The surface this nanobody covered was mostly β-strand and adjoining loop, with exposed valine and tyrosine side chains and a few charged residues nearby. It belonged to a lipoprotein SmpA/OmlA domain-containing protein from Desulfobulbaceae. All structures and outcomes here were computed, and none was measured by experiment.

Target sequence: MRLQYPLRRRLLPLLCGLMLAGCVSAGKDFNVHMVPHIKLHQTTRAQIEQMFGPPWRTGVEDGRQTWSYGTYKYGVSDTLSRDLVVRFDADGTVASYTFNSNYPEDKQL

Starting nanobody, numbered sequentially rather than by an antibody scheme: EVQLVESGGGLVKPGGSLRLSCAASGFTDGVIFRAWFRQAPGKEREFVSAIYWDGGTQYVDSVKGRFTISRDNAKNSLYLQMNSLRAEDTAVYYCAALIDDEYTGRPTLYWGQGTLVTVSS

Predicted complex (target, then binder):
């Protein structure tokens, strides 16, 4: 089970050059700037994959398929994290999503 | 309930060695990495070393060649062998584990309470 996370050797851990010098990380970078472009009940599963790439993790929440994306860095003083969980309706469009971030630059999203 | 308990800290002279241990309970799978962090007096907590689920290891430059991280999955334990200790290694050392949380769909970083290492003449 745990070996499916972070999709093992296919995930390139070169996430942030400055953060690599004294941090440990998990997950995979994804294009957070595309999050505001998700349109509920319109954006499709294929479009989510075009926007963010293959999901880090898939699951089911309240009977809906979920795709998850996340980047997590643990270094000096602060934990930096951003993640996106996308929930799909049965017709393959986005029912809802949750985006959480403590990156300062993400406050504008 | 995830619990991490460090042991092995103490007072040691420069050039000496210590081995830290971290006993863990409350999880059986979903571990992304296990790690050691430290916090010196008046400083922020900093990363020291990690071991990933696939066995890959990582070290901060200041400890490379002197510290070795290892684990025993059967005992659910993490270790830090610290050799050639220096005064600047004086800190509270914390064990940490990043664990995939099925409940939230996000990983959670768990911390122990720390063990004090003092390197002094």
């Amino acid at each position: 089970m745990r070996l499916q996370y972070p999709l093992r050797r296919r995930l390139l851990p070169l996430l942030c050059g400055l953060m690599l010098a004294g941090c440990v990380s998990a997950g995979k970078d994804f294009n957070v700037h595309m999050v505001p472009h998700i349109k509920l009940h319109q954006t499709t599963r294929a479009q989510i994959e075009q926007m963010f790439g293959p999901p880090w993790r898939t699951g089911v929440e309240d009977g809906r398929q979920t795709w998850s994306y996340g980047t997590y860095k643990y270094g000096v003083s602060d934990t930096l994290s951003r993640d996106l969980v996308v929930r799909f309706d049965a017709d393959g469009t986005v029912a809802s999503y949750t985006f959480n971030s403590n990156y300062p630059e993400d406050k504008q999203l | 309930e995830v619990q991490l308990v460090e042991s092995g800290g103490g007072l040691v002279k420069p050039g000496g060695s210590l081995r830290l241990s971290c006993a863990a309970s409350g999880f059986t799978d979903g571990v992304i990495f296990r790690a050691w962090f430290r916090q010196a007096p008046g400083k922020e907590r900093e990363f020291v070393s990690a071991i990933y689920w696939d066995g890959g290891t990582q070290y901060v430059d200041s400890v490379k060649g002197r510290f070795t991280i290892s684990r025993d999955n059967a005992k659910n334990s993490l270790y830090l062998q610290m050799n050639s200790l220096r005064a600047e290694d004086t800190a509270v050392y914390y064990c940490a584990a990043l664990i995939d949380d099925e409940y939230t769909g996000r990983p959670t970083l768990y911390w122990g309470q720390g063990t004090l290492v003092t390197v002094s003449s």

At the start, binder residues F33, F47, A50 and Y52 surrounded target V24, while F33, F37, L98 and L109 gathered around target Y74. The binder's Q58, Y52 and R45 hydrogen-bonded to the target backbone at C23, S25 and S77, respectively. In CDR3, P107 rested on target Y72, D100 formed a salt bridge with target R57, and R106 formed another with target D83. Each variant was built on the best design so far, the baseline, and compared with it.

Carrying D29R, the binder was predicted to attach about as firmly as the starting design. Neither side chain at this CDR1 position made a lasting contact with the target, which probably explains why reversing the charge mattered so little. Binder F37 lost its contact with target Y74 at no evident cost, and the baseline stayed as it was.

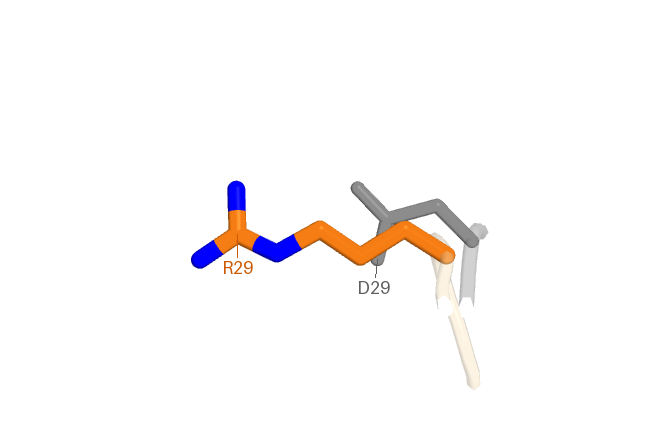
D29R, with no target residue near enough to draw; close-ups show old side chains in gray, new ones in orange and target residues in blue. The close-ups each come from a single predicted structure, whose polar contacts are dashed; the text counts only contacts that most of the models share.

With Y52R+W53E, the prediction was tighter binding, and this pair of CDR2 mutations entered the baseline. R52 kept the tyrosine's hydrogen bond to the backbone of target S25 but gave up its packing against V24. Binder position 53 had no steady partner before or after. The contacts did not explain the gain, and neither mutation could be credited alone.

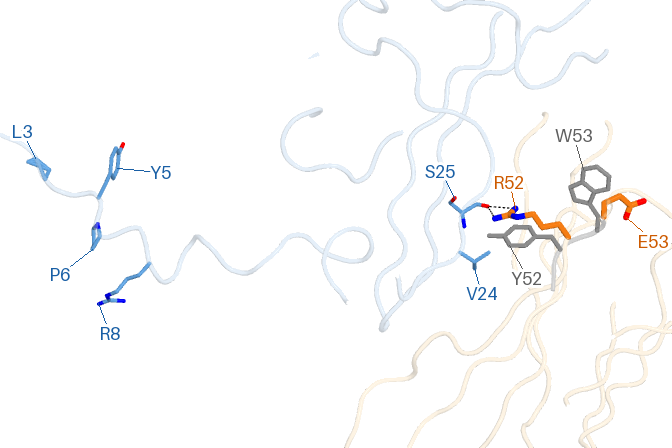
Y52R+W53E, with target L3, Y5, P6, R8, V24 and S25.

Computed binding after L98V+G105A was on par with the baseline, so neither mutation was kept. The smaller V98 still reached target Y74, and A105, like the glycine, only grazed the area around target W56, R57 and Y72. Binder D100 stopped packing against target R57, while the backbone of binder D101 and T104 gained hydrogen bonds to it. These small exchanges may have cancelled out.

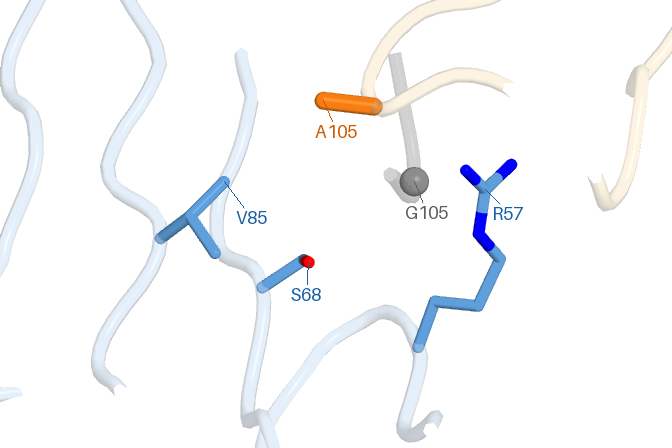
G105A, with target R57, S68 and V85.

The binder with F33L+P107K was predicted to underperform the baseline by a wide margin. F33 had spanned target V24 and Y74, and P107 had lain against target Y72. The variant could not be placed reliably, so there were no new contacts to read. Either removing an aromatic ring or bringing a charge onto a largely nonpolar patch could have been responsible.

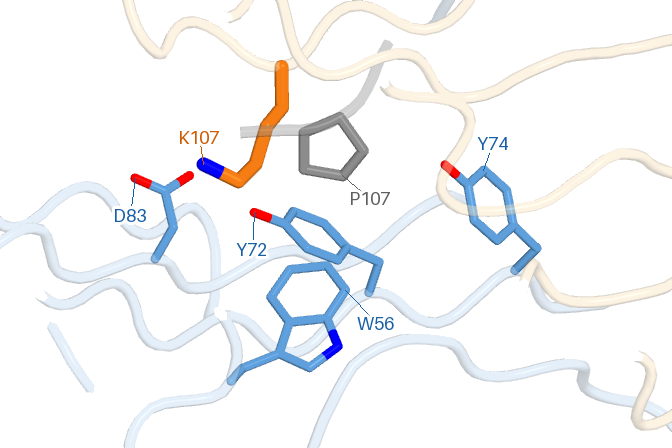
P107K, with target W56, Y72, Y74 and D83.

Carrying Y103G+R106Y+P107V, the binder was expected to hold far less firmly. Its pose shifted, and Y106 lay against target T98 and N100 in place of the arginine's salt bridge to D83. V107 still met target Y72, while G103 only brushed target E61. The lost charge pair or a more flexible loop might have hurt, but the three mutations could not be separated.

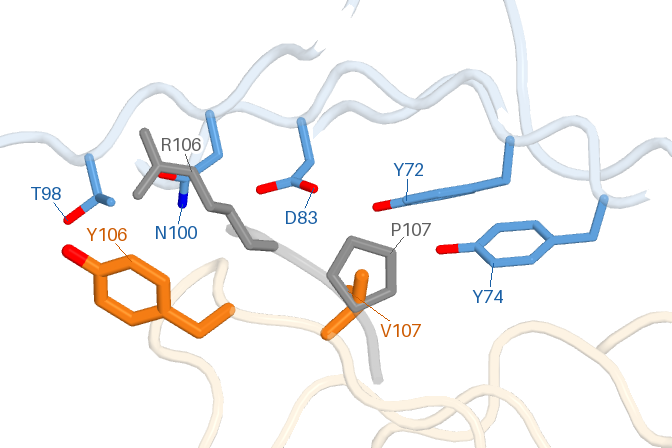
R106Y+P107V, with target Y72, Y74, D83, T98 and N100.

For D29S+R52F+T104L, modelled binding was looser than the baseline's. Binder positions 29 and 104 had no stable contact in either form. F52 packed against target V24 but, lacking a side-chain donor, lost the hydrogen bond to the backbone of S25. That bond was the most visible suspect, although the other mutations could have acted through loop shape.

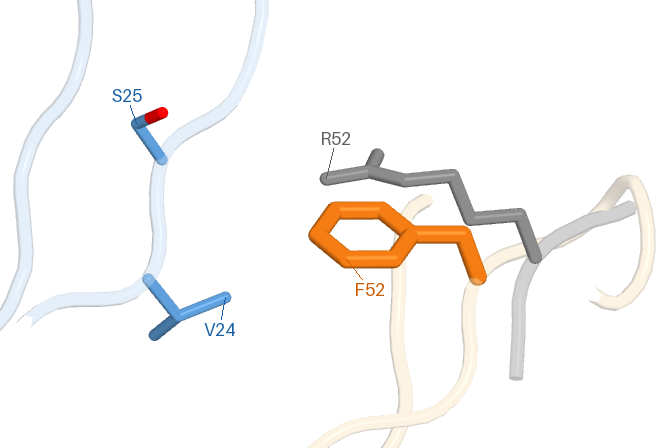
R52F, with target V24 and S25.

Predicted binding after L98Y+R106Y was far worse than that of the baseline. No trustworthy pose emerged, leaving only the old contacts as a guide. L98 had shared target Y74 with several other binder side chains, and a tyrosine may have crowded that cluster. Replacing R106 also removed the charge that had paired with target D83, so either mutation could have done the damage.

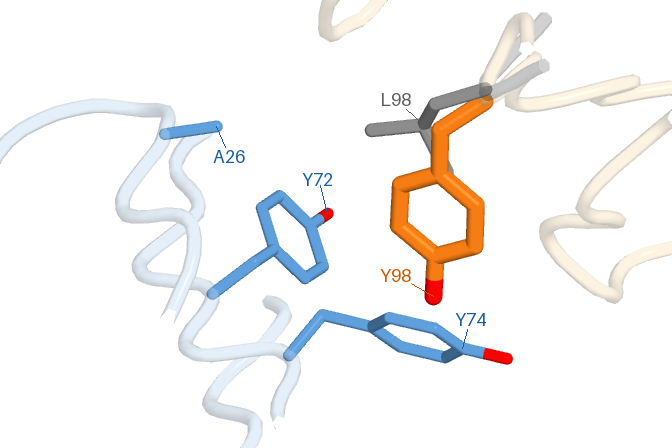
L98Y, with target A26, Y72 and Y74.

The binder with D101R+Y103N+P107L was predicted to outbind the baseline and replaced it. L107 reached target W56 as well as Y72, and N103 made a backbone-to-backbone hydrogen bond with target V60, where the tyrosine had had no steady partner. D101 had only skimmed target R57, and R101 made no lasting contact.

Unmutated residues joined in: binder I32 packed against target R57, and binder T104 met target E61 and bonded through its backbone to T66. CDR3 seemed to have settled more closely along the target's strands, though no single mutation could claim the gain.

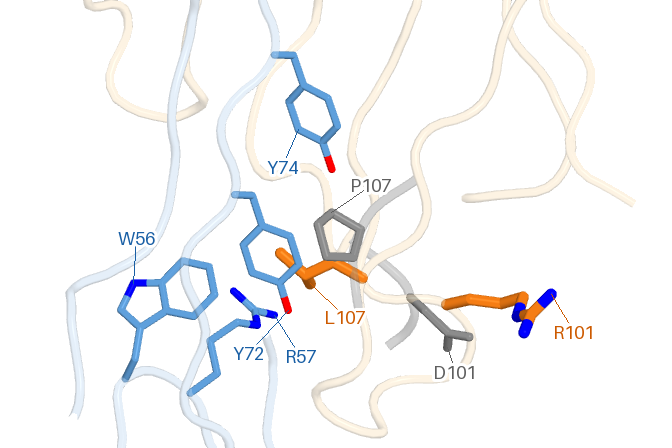
P107L+D101R, with target W56, R57, Y72 and Y74.

Carrying G105W+L107P, the binder was predicted to attach less firmly than this new baseline. The backbone of G105 had been hydrogen-bonded to target S68, whereas W105 lay against target D83, V85 and N100. Proline still touched target W56 and Y72, but the bond from binder N103 to target V60 disappeared, as did the packing of binder I32 and F37 on target R57 and Y74. Making room for the indole may have displaced the loop.

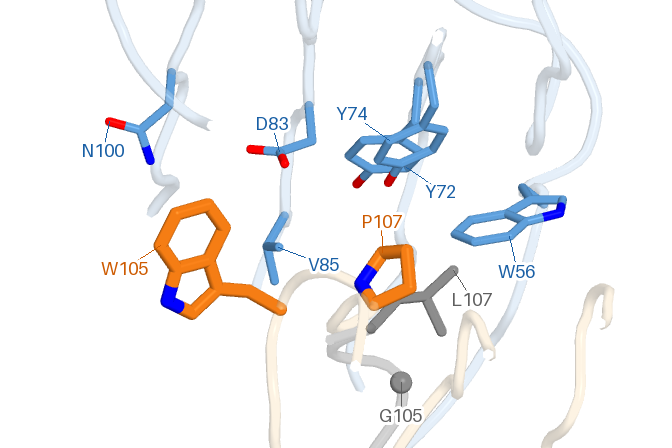
G105W+L107P, with target W56, Y72, Y74, D83, V85 and N100.

As for I32P+R52D+Q58F, computed binding was much looser, and the complex had no dependable geometry. I32 had leaned on target R57, while R52 and Q58 had bonded to the target backbone at S25 and C23. Neither aspartate nor phenylalanine offers a side-chain donor, and proline could have distorted CDR1, so each mutation was a plausible culprit.

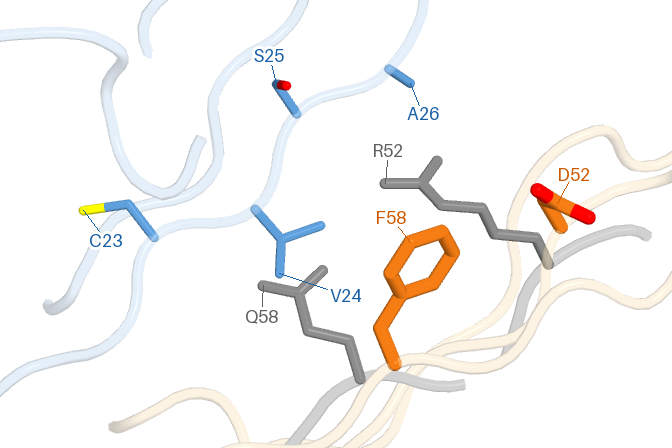
Q58F+R52D, with target C23, V24, S25 and A26.

Binding after G105W alone was predicted to be far worse than the baseline's. Here the tryptophan lay across target R57, T58, G59 and S68. The glycine's backbone bond to S68 was gone, along with the hold of binder N103 and T104 on target V60, E61 and T66. New side-chain packing apparently could not repay the loss of close backbone contact. The penalty had been milder with proline at 107, suggesting that the two positions influenced each other.

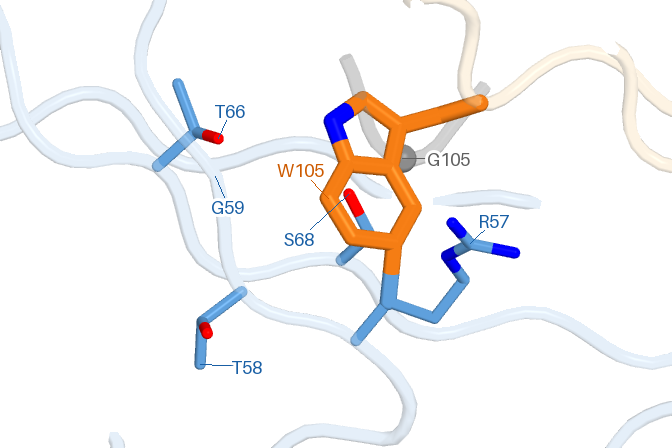
G105W, with target R57, T58, G59, T66 and S68.

The binder with L107V outbound the baseline in the prediction, and the mutation was carried forward. Valine touched the same target residues as leucine, W56 and Y72, so the gain was not explained by any new partner. A shorter, β-branched side chain may have fitted these rings with less strain. Valine's earlier appearance in the unsuccessful Y103G+R106Y+P107V had therefore been a poor guide to its worth in this loop.

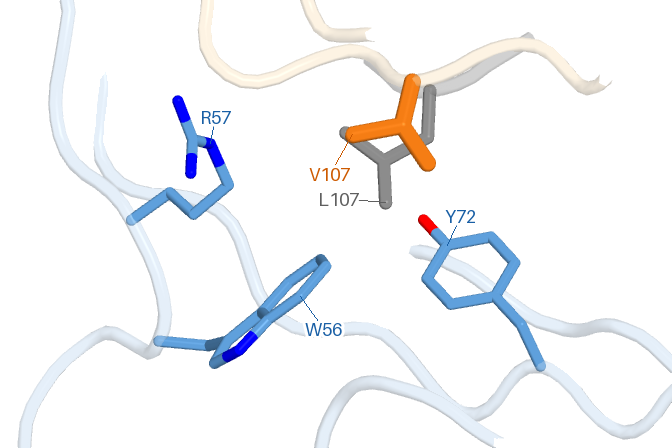
L107V, with target W56, R57 and Y72.

Carrying G30S+R52V+L98Q, the binder was expected to attach less firmly. S30 turned a glancing contact with target R57 into a hydrogen bond, Q98 added a bond to target Y74 while still packing there, and binder E53 gained a salt bridge with target R57. However, V52 made no steady contact, and the CDR2 bonds to the target backbone at S25 and C23 were lost. The new polar contacts, which must compete with water, perhaps counted for less than the old ones.

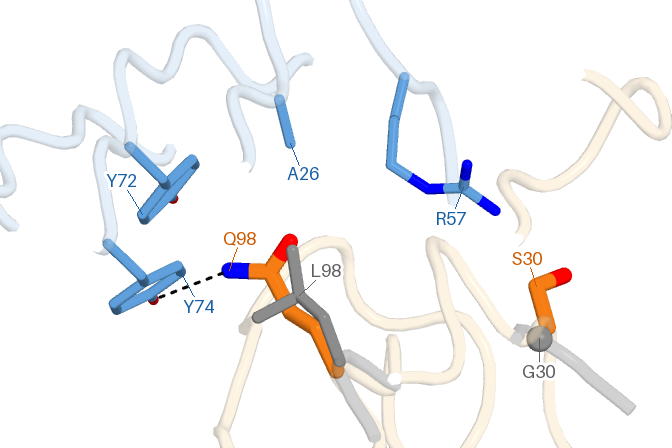
L98Q+G30S, with target A26, R57, Y72 and Y74.

With V107W, the prediction was far looser binding. Valine had fitted against target W56 and Y72, but the tryptophan variant found no convincing placement. As the only mutation, it bore the blame. The likeliest reading was that this site had room for a compact hydrophobic group and too little for an indole.

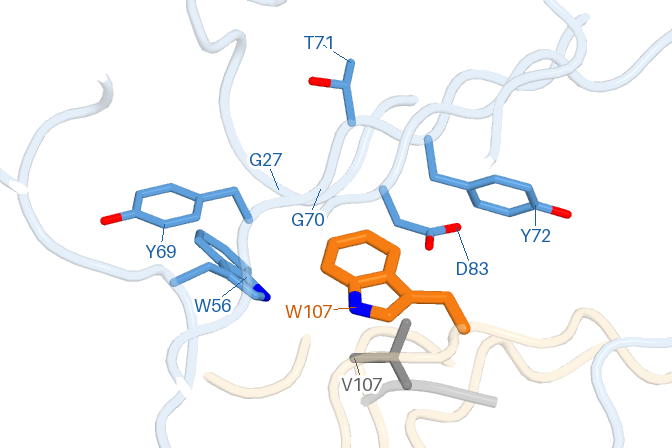
V107W, with target G27, W56, Y69, G70, T71, Y72 and D83.

Modelled binding after the reversion R52Y was level with the baseline, so arginine stayed. Tyrosine kept the hydrogen bond to the backbone of target S25 and added packing on V24 and S25 without any clear benefit. This suggested that the shared bond mattered more than the packing. It also hinted that W53E had contributed to the earlier gain, although CDR3 had changed in the meantime.

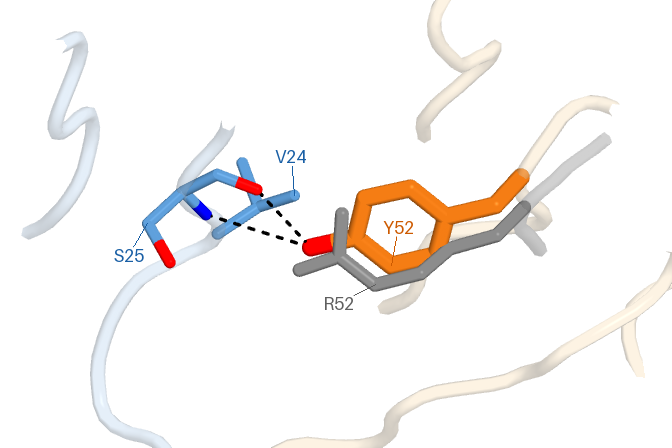
R52Y, with target V24 and S25.

The binder with F33I+L109Q was predicted to fall far short of the baseline. I33 still touched target V24 and Y74 but no longer reached A26. Q109 stayed on target Y74 and added a hydrogen bond to T79, while binder V107 lost target W56. Exchanging a broad ring and a leucine for smaller or more polar groups probably weakened the nonpolar cluster around Y74, though each mutation's share was unknown.

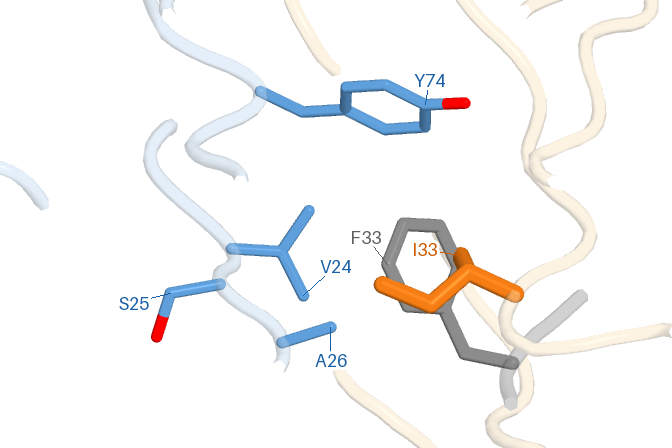
F33I, with target V24, S25, A26 and Y74.

Carrying D100E, the binder was computed to hold less firmly. Glutamate preserved both the packing and the salt bridge with target R57, yet binder I32 lost its contact with that arginine. The extra methylene may have moved the charge pair just enough to spoil the packing beside it, so even a conservative mutation had a cost.

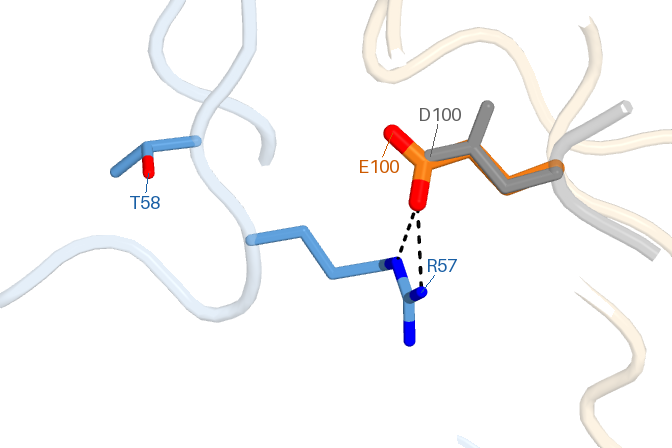
D100E, with target R57 and T58.

For I32V+D100E+R106L, predicted binding was much looser. E100 again kept its salt bridge, and V32 touched target W56 but not R57. In the baseline, R106 had come to pair with target E61, despite the like charge of target R87 nearby; leucine traded that pairing for contact with target V85. The drop exceeded that of D100E alone, implicating I32V, R106L or both.

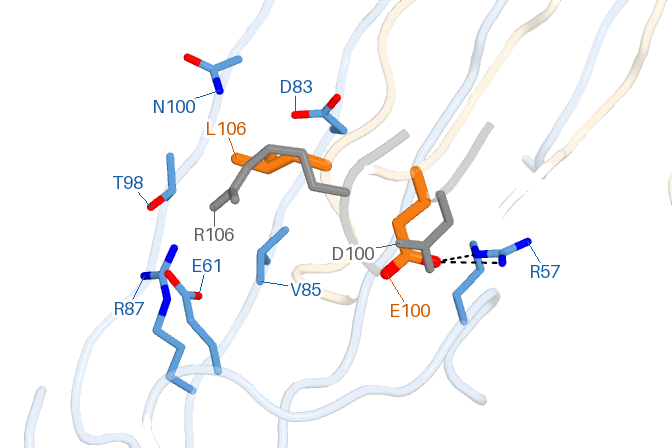
R106L+D100E, with target R57, E61, D83, V85, R87, T98 and N100.

The best design overall was thus the one reached with L107V. Relative to the start it carried Y52R+W53E+D101R+Y103N+P107V, and it was predicted to bind far better, through a confidently modelled interface.

Final sequence: EVQLVESGGGLVKPGGSLRLSCAASGFTDGVIFRAWFRQAPGKEREFVSAIREDGGTQYVDSVKGRFTISRDNAKNSLYLQMNSLRAEDTAVYYCAALIDRENTGRVTLYWGQGTLVTVSS

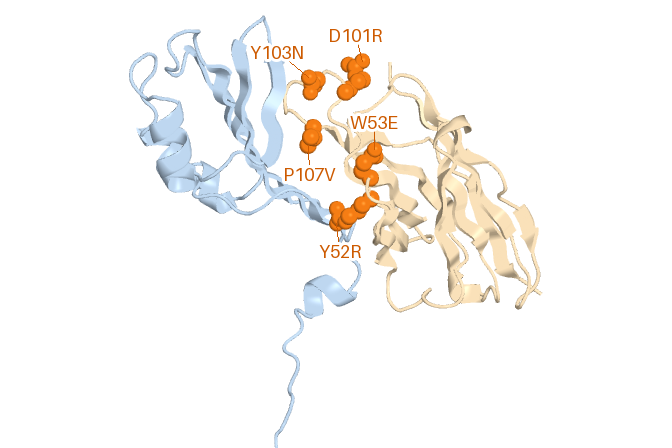
The whole final complex, with the target in pale blue, the binder in pale orange and side chains that differ from the start as orange spheres.

Taken together, the predictions favored a nonpolar face over target V24 and Y74, with binder F33 spanning both and F37, F47, A50, L98 and L109 around them. Beside it, they favored hydrogen-bond donors for the target backbone at S25 and C23: arginine or tyrosine at binder position 52 and glutamine at 58. Much of that evidence came from combined mutations, and the framework contacts, including those of binder E44 and R45 with target S77, were never varied.

In CDR3, the predictions favored aspartate over glutamate at 100 for target R57, and a compact valine at 107 for target W56 and Y72. They also favored binder residues 103 to 105 lying close enough for backbone bonds to target V60, T66 and S68, with a small residue at 105. Arginine at 106 appeared worth keeping for a target carboxylate, though it was never mutated alone. The clearest things to avoid were tryptophan at 105 or 107 and a longer acid at 100; more tentatively, new contacts were a poor trade whenever they came at the expense of the backbone hydrogen bonds.